# Side-chain swaps in a minibinder against a DUF2958 protein

The surface covered by this binder combined a few beta strands, a helical stretch and loops rich in tyrosine and phenylalanine, with glutamates scattered among them. It belonged to a DUF2958 domain-containing protein from Ruminococcus gnavus, and the binder, a helical design of 89 residues, met it mainly with its third helix.

Target sequence: MILMTQEIKNQLLESSYYPKEEDWMETTVIVKYFYPAGAATWLITGGEEVDGDWMLFGYVTLGYEWEWGSVLLSELENFSGFAGLKIERDLYSNGASVKELVQY

Starting binder: MTLSPERMSELIEYARSSPDPEYRELADALEEIMDEYAGASPRTRRARERLLGKLDLVYLGVEDAGDDPELAEAIPEIYREVARRIRRQ

The two are predicted to dock like this:
Amino acid sequence: MILMTQEIKNQLLESSYYPKEEDWMETTVIVKYFYPAGAATWLITGGEEVDGDWMLFGYVTLGYEWEWGSVLLSELENFSGFAGLKIERDLYSNGASVKELVQY
Amino acid sequence: MTLSPERMSELIEYARSSPDPEYRELADALEEIMDEYAGASPRTRRARERLLGKLDLVYLGVEDAGDDPELAEAIPEIYREVARRIRRQ
């Protein structure tokens, strides 16, 4: 599955790396990534291109606490879990906020 | 719950000697983090955040693949302690 589409790139180029909203939980999620064999989830709100890669910023969980953090696109793309499962892109991101997606 | 430096070193060495690359990657990430925090040059916010992101993926790989009962109990504690240290300014 392709993680970085041209539409996502366009949205990242219009974003700030860190949220500009006073309450970061109100920031629009550009793309949601997840690991299908667990609860790991990345709610990406911004990013910047670095040396042919993308440094992404978002609200992240591994299945327990949520924390704001960064990740390289290449590291998401290269990850391969048990049985060769990959990180996937959620096809239902419709301009929802971080708060809306964490609640569900 | 705080891991002693001795216990942390034991777990890092155990993981580093593993034939499983996920455990070796965890050990490398932990050593890199400890070196950066022990040095005289503080990390920038973005560098710390990037390292946390790498640690997240190494932890996910180990948790997803690992079935060593001792490490399975210790890995969440190691991850939380290292992440806590990185998040502090």
């Amino acid at each position: 599955m392709i993680l970085m589409t041209q539409e996502i790139k366009n949205q990242l180029l219009e974003s700030s790396y860190y949220p500009k909203e006073e309450d970061w939980m109100e920031t629009t999620v550009i793309v949601k990534y997840f690991y299908p064999a667990g609860a790991a989830t990345w709610l990406i709100t911004g990013g910047e291109e670095v040396d042919g890669d993308w440094m992404l910023f978002g609200y992240v969980t591994l299945g327990y606490e949520w924390e704001w953090g960064s990740v390289l696109l290449s590291e998401l793309e290269n990850f391969s879990g048990f049985a060769g499962l990959k990180i996937e892109r959620d096809l239902y991101s419709n301009g929802a906020s971080v708060k809306e997606l964490v609640q569900y | 719950m705080t891991l002693s430096p001795e216990r942390m070193s034991e777990l890092i060495e155990y993981a580093r000697s593993s034939p499983d690359p996920e455990y070796r990657e965890l050990a490398d990430a932990l050593e890199e983090i400890m070196d950066e925090y022990a040095g005289a040059s503080p990390r920038t916010r973005r560098a710390r955040e990037r390292l946390l992101g790498k640690l997240d993926l190494v932890y996910l790989g180990v948790e997803d693949a690992g079935d060593d009962p001792e490490l399975a109990e210790a890995i969440p504690e190691i991850y939380r302690e290292v992440a806590r240290r990185i998040r502090r300014q």

All structures and binding changes here were computed from modelled interfaces, not measured. Each mutant was compared with the reference, meaning the best design up to that point. Swaps always refer to binder residues.

## E49S

Binder E49, on helix 3, hydrogen-bonded to target Y18 and S70 and lay against the Y18 ring. Swapping it for serine was predicted to impair binding severely, and the mutant could not be placed reliably on the target. Serine was probably too short to reach those partners or cover the ring.

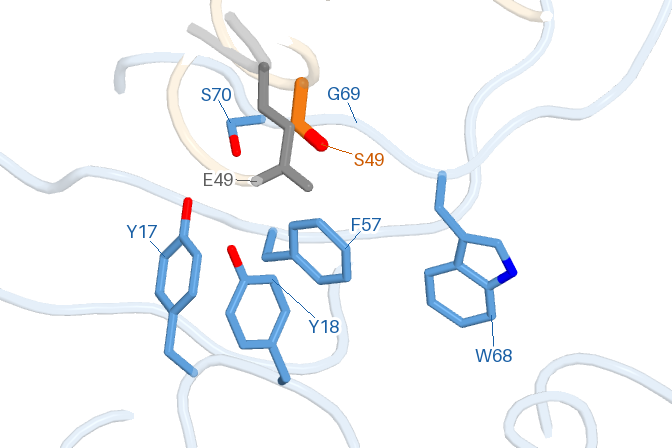
E49S near target Y18 and S70, with the old side chain in gray, the new one in orange and target residues in blue. Dashes in these pictures mark polar contacts in a single prediction; the text follows the consensus of the predictions, so the two can differ.

## G53Q

Binder G53, one turn along, only grazed target S70. Glutamine here was computed to be highly unfavorable, leaving no dependable bound structure. The glycine's sparse contact may have concealed a tight fit, with the helix too close to the target strand to admit a long side chain.

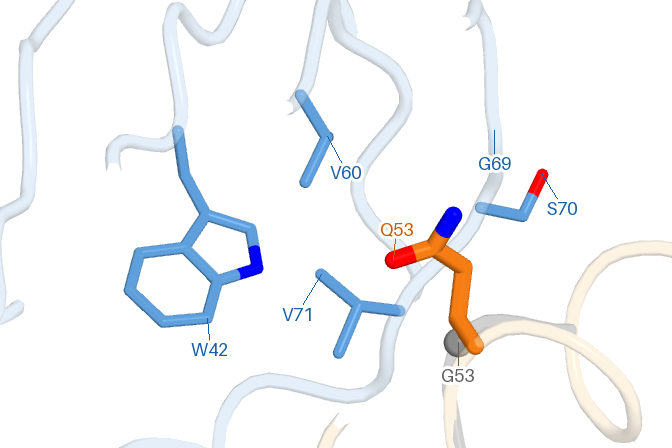
G53Q with target W42, V60, S70 and V71.

## E22D and L60F

Binder E22, on helix 2, brushed target S80, while L60, on helix 3, nestled against target Y35, A40 and F79. Together the swaps were predicted to weaken binding greatly, and no trustworthy pose emerged. A rigid phenyl ring crowding the leucine's site seemed the likelier cause, though E22D could have contributed.

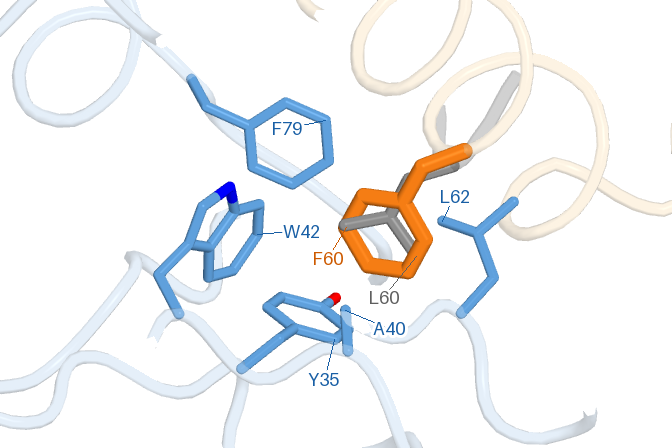
L60F among target Y35, A40 and F79.

## Y59V and D64L

On helix 3, binder Y59 rested on target L62. Binder D64 hydrogen-bonded to target Y35 and the backbone of F82, and touched both side chains. Predicted binding was essentially unchanged, so the starting design remained the reference.

V59 still reached target L62, and L64 lay against target Y35 and F79. Nonpolar contact may have made up for the lost hydrogen bonds, although the two swaps could also have offset each other. In this model, binder E22 sat near the like-charged target E75.

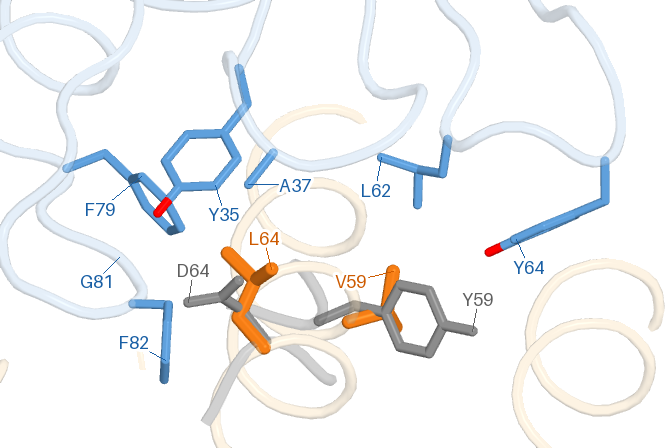
Y59V and D64L with target Y35, L62, F79 and F82.

## L57I and L60F

Binder L57, in the middle of helix 3, sat against target W42, E75 and F79, sharing F79 with binder L60. This pair was computed to be very unfavorable, with no reliable placement. Isoleucine branches closer to the backbone than leucine and may have fitted poorly, but L60F, already part of another damaging pair, could have been enough.

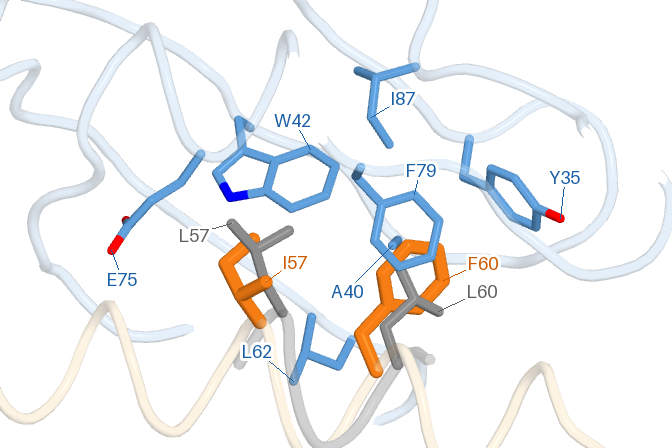
L57I and L60F beside target Y35, A40, W42 and F79.

## L60D and D64N

These swaps replaced the leucine touching target Y35, A40 and F79 and the aspartate bonded to target Y35 and F82. The model predicted sharply impaired binding and gave no convincing complex. Since position 64 had accepted leucine in an earlier pair, the cost of burying a charge at position 60 was the more plausible explanation.

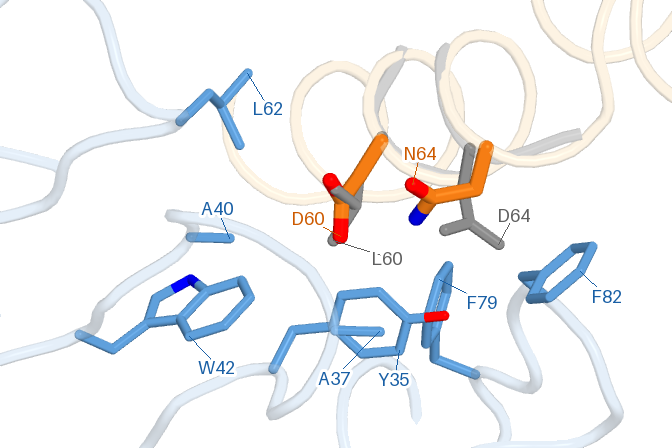
L60D and D64N near target Y35, A40, F79 and F82.

## L60N and R87N

Here the swap at L60, in its largely aromatic site, came with one on helix 4, where binder R87 formed a salt bridge with target E67. Binding was predicted to weaken drastically, and the pose became uncertain. Asparagine would both put a polar group on a greasy patch and remove the charge pairing, and these costs could not be separated.

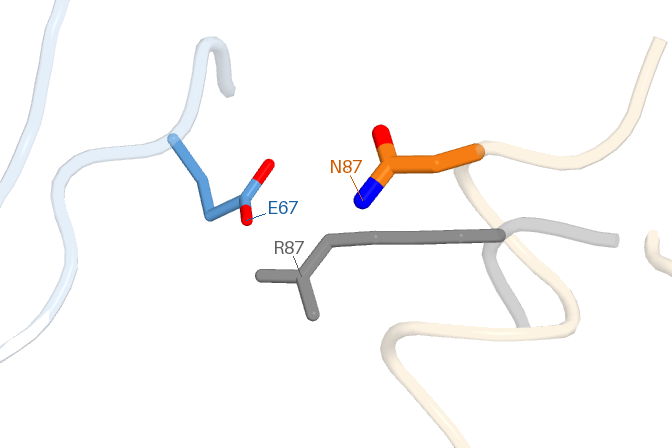
R87N and target E67, with the mutant overlaid on the reference's pose.

## R50H

Binder R50, on helix 3, leaned on target M55 and L72. Histidine was computed to be about neutral and was not kept. It preserved those contacts, touched target S70 and hydrogen-bonded to target E75, while binder R80 gained a salt bridge with target E65. The ring apparently substituted for arginine's long stem, but the extra contacts brought no predicted benefit.

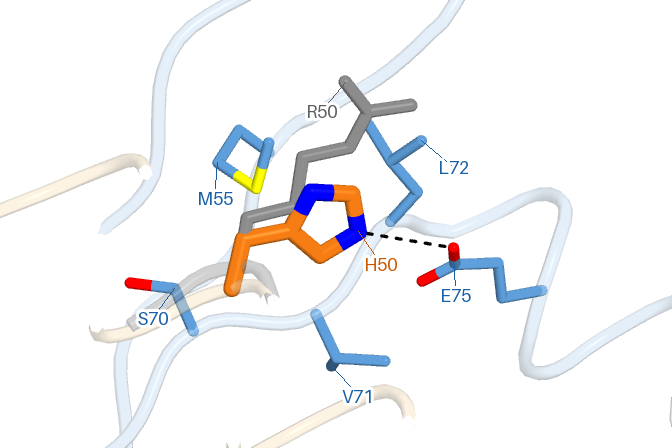
R50H with target M55, S70, L72 and E75.

## L57Q

This mutant changed only the leucine lying against target W42, E75 and F79. The swap was predicted to impair binding heavily, and no credible bound arrangement was found. Glutamine is roughly leucine's size, so the likely problem was a polar amide that had to shed water to sit among aromatic rings.

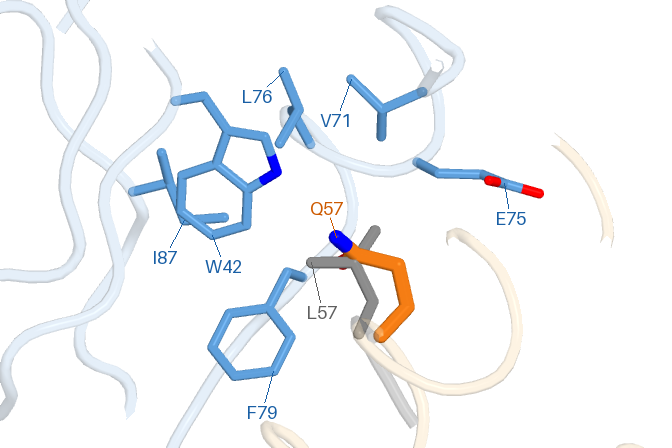
L57Q near target W42, E75 and F79, overlaid on the reference's pose.

## L57P and L60W

Both leucines were swapped again, removing the side chains that covered target W42, Y35 and F79. The result was computed to be strongly unfavorable, without a settled pose. Proline tends to disrupt a helix and tryptophan is much bulkier than leucine, so either could have been responsible.

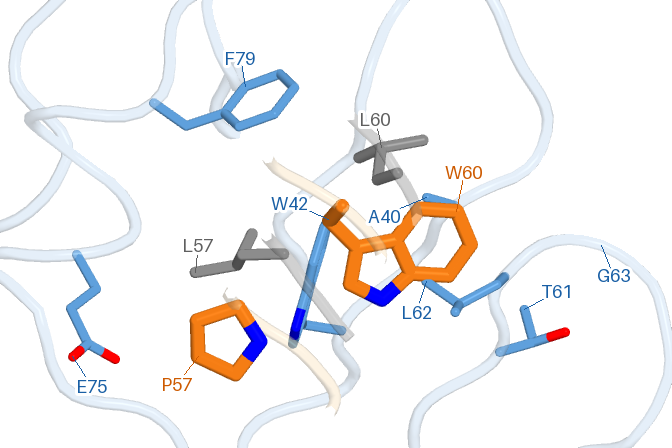
L57P and L60W with target A40, W42 and F79, overlaid on the reference's pose.

## E22K

This swap reversed the charge of binder E22, which made only glancing contact with target S80. It was predicted to improve binding, and the mutant became the reference.

K22 had no persistent target contact in this model. Elsewhere, binder E63 gained a hydrogen bond to target Y64, and E49 now bonded to target S70 through the backbone. The target is acidic, so a plausible reason was longer-range electrostatics, including relief of repulsion from target E75.

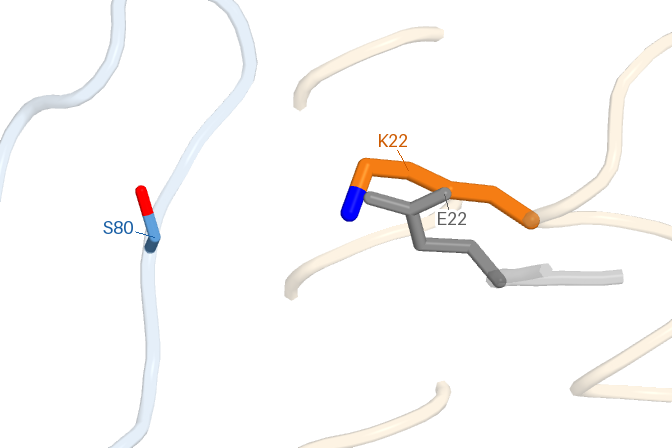
E22K and target S80.

## D56Y

Binder D56, on helix 3, lay against target L62. Tyrosine was predicted to weaken binding and was dropped. Yet it spread over target W42, V60, T61 and L62 and hydrogen-bonded to the backbone of the latter two. Helix 4 contacts shifted as well, with binder Y79 losing target L62. The larger ring may have disturbed neighboring packing, but the contacts alone did not explain the loss.

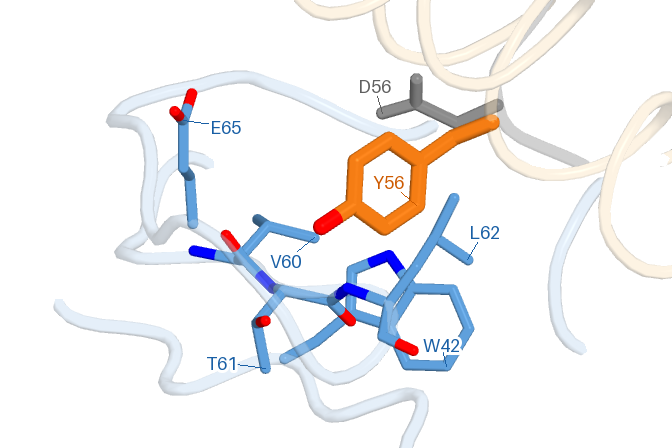
D56Y with target W42, V60, T61 and L62.

## E63M and Y79H

In the reference, binder E63 on helix 3 hydrogen-bonded to target Y64, and binder Y79 on helix 4 touched target L62. The pair was computed to be favorable, and both swaps were carried forward with E22K.

M63 lay across target L62 and Y64, while H79 pressed against that tyrosine and hydrogen-bonded to it. Binder R45, R46 and L57 also picked up contacts with target W24, Y18 and F79, respectively. The likely gain was a division of labor, with methionine covering the nonpolar loop and histidine supplying the hydrogen bond. Neither was tested alone.

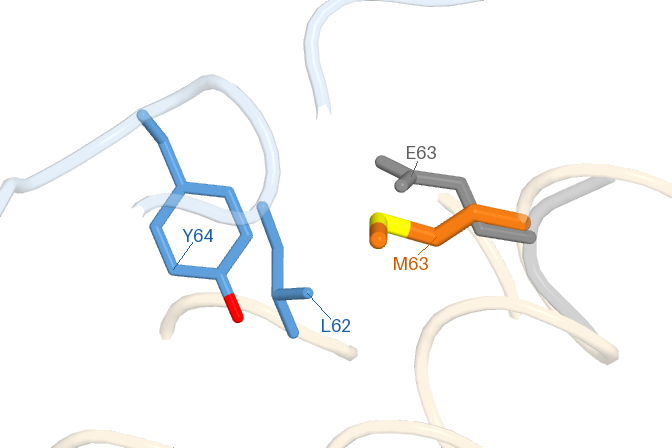
E63M beside target L62 and Y64.

## K22R and D56Y

Binder K22 lacked a lasting target contact, and D56 still rested on target L62. Swapping both was predicted to impair binding, so the reference stood. R22 hydrogen-bonded to the backbone of target S80, and Y56 touched target V60 and L62. However, binder R45 and R46 lost their packing on target W24 and Y18, and R50 lost a salt bridge with target E75. Given its earlier result, D56Y was the likelier cause.

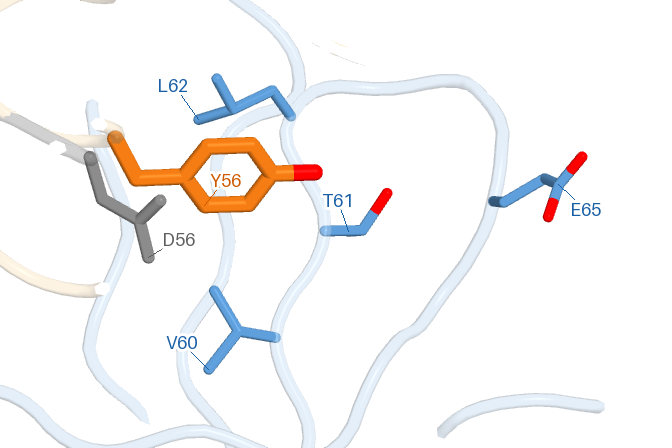
D56Y near target V60, T61 and L62.

## K54R and A65R

Both residues sat on helix 3, with binder K54 just reaching target E75 and binder A65 skimming target F82. The two arginines were computed to be unfavorable and were not kept. R54 remained marginal, and R65 lay against target F82. Meanwhile binder R45, R46 and L57 lost their packing on target W24, Y18 and F79. Added bulk may have nudged the helix, trading established contacts for a peripheral one.

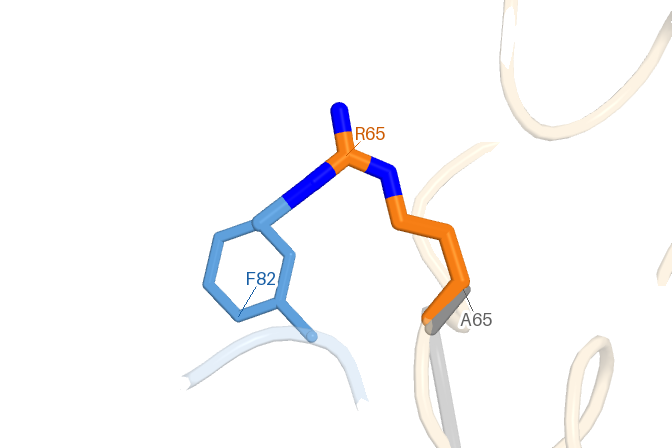
A65R and target F82.

## Y14R and E77D

Neither binder Y14, on helix 1, nor E77, on helix 4, touched the target consistently. Together the swaps were predicted to strengthen binding, and this mutant became the reference. The new side chains also stayed off the target, while binder D64 gained contact with target G81 and R45 lost target W24. These shifts did not explain the gain. Extra positive charge or a subtle change in the binder's fold might have helped.

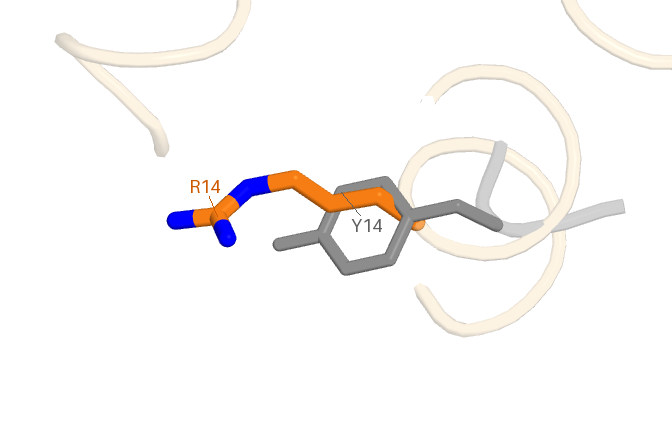
Close-up of Y14R, with no target residue near enough to be drawn.

## What the predictions favor on this target

The best design overall carried Y14R, E22K, E63M, E77D and Y79H. It was predicted to bind far better than the start, with a confidently modelled interface in which K22 now hydrogen-bonded to the backbone of target S80.

Final binder: MTLSPERMSELIERARSSPDPKYRELADALEEIMDEYAGASPRTRRARERLLGKLDLVYLGVMDAGDDPELAEAIPDIHREVARRIRRQ

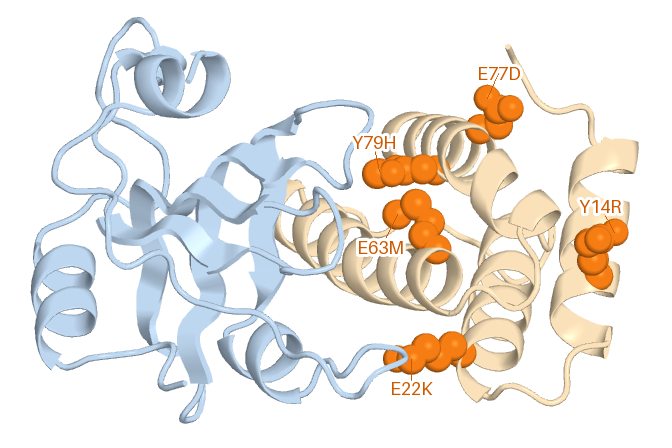
The final complex, with the target in pale blue, the binder in pale orange and side chains that differ from the start as orange spheres.

The predictions favored preserving the core of helix 3: glutamate at 49 against target Y18, glycine at 53 near the target strand, and leucines at 57 and 60 on the patch around target Y35, W42 and F79. Single swaps supported the first three positions. Every mutant at 60 fared very badly, but each carried a second swap.

Around that core, the model preferred methionine at 63 together with histidine at 79 on the target's L62 and Y64 loop, and lysine over glutamate at 22. Binder R46, R80 and R87 paired with target E48, E65 and E67, though their individual value was untested. Position 50 tolerated histidine, and 59 and 64 jointly tolerated aliphatic side chains.

The changes to avoid, by these predictions, were serine at 49, a long side chain at 53, polar or bulky replacements for the leucines, tyrosine at 56 and paired arginines at 54 and 65. This target appeared to want a close-fitting nonpolar center, with complementary charges and hydrogen bonds around its edge.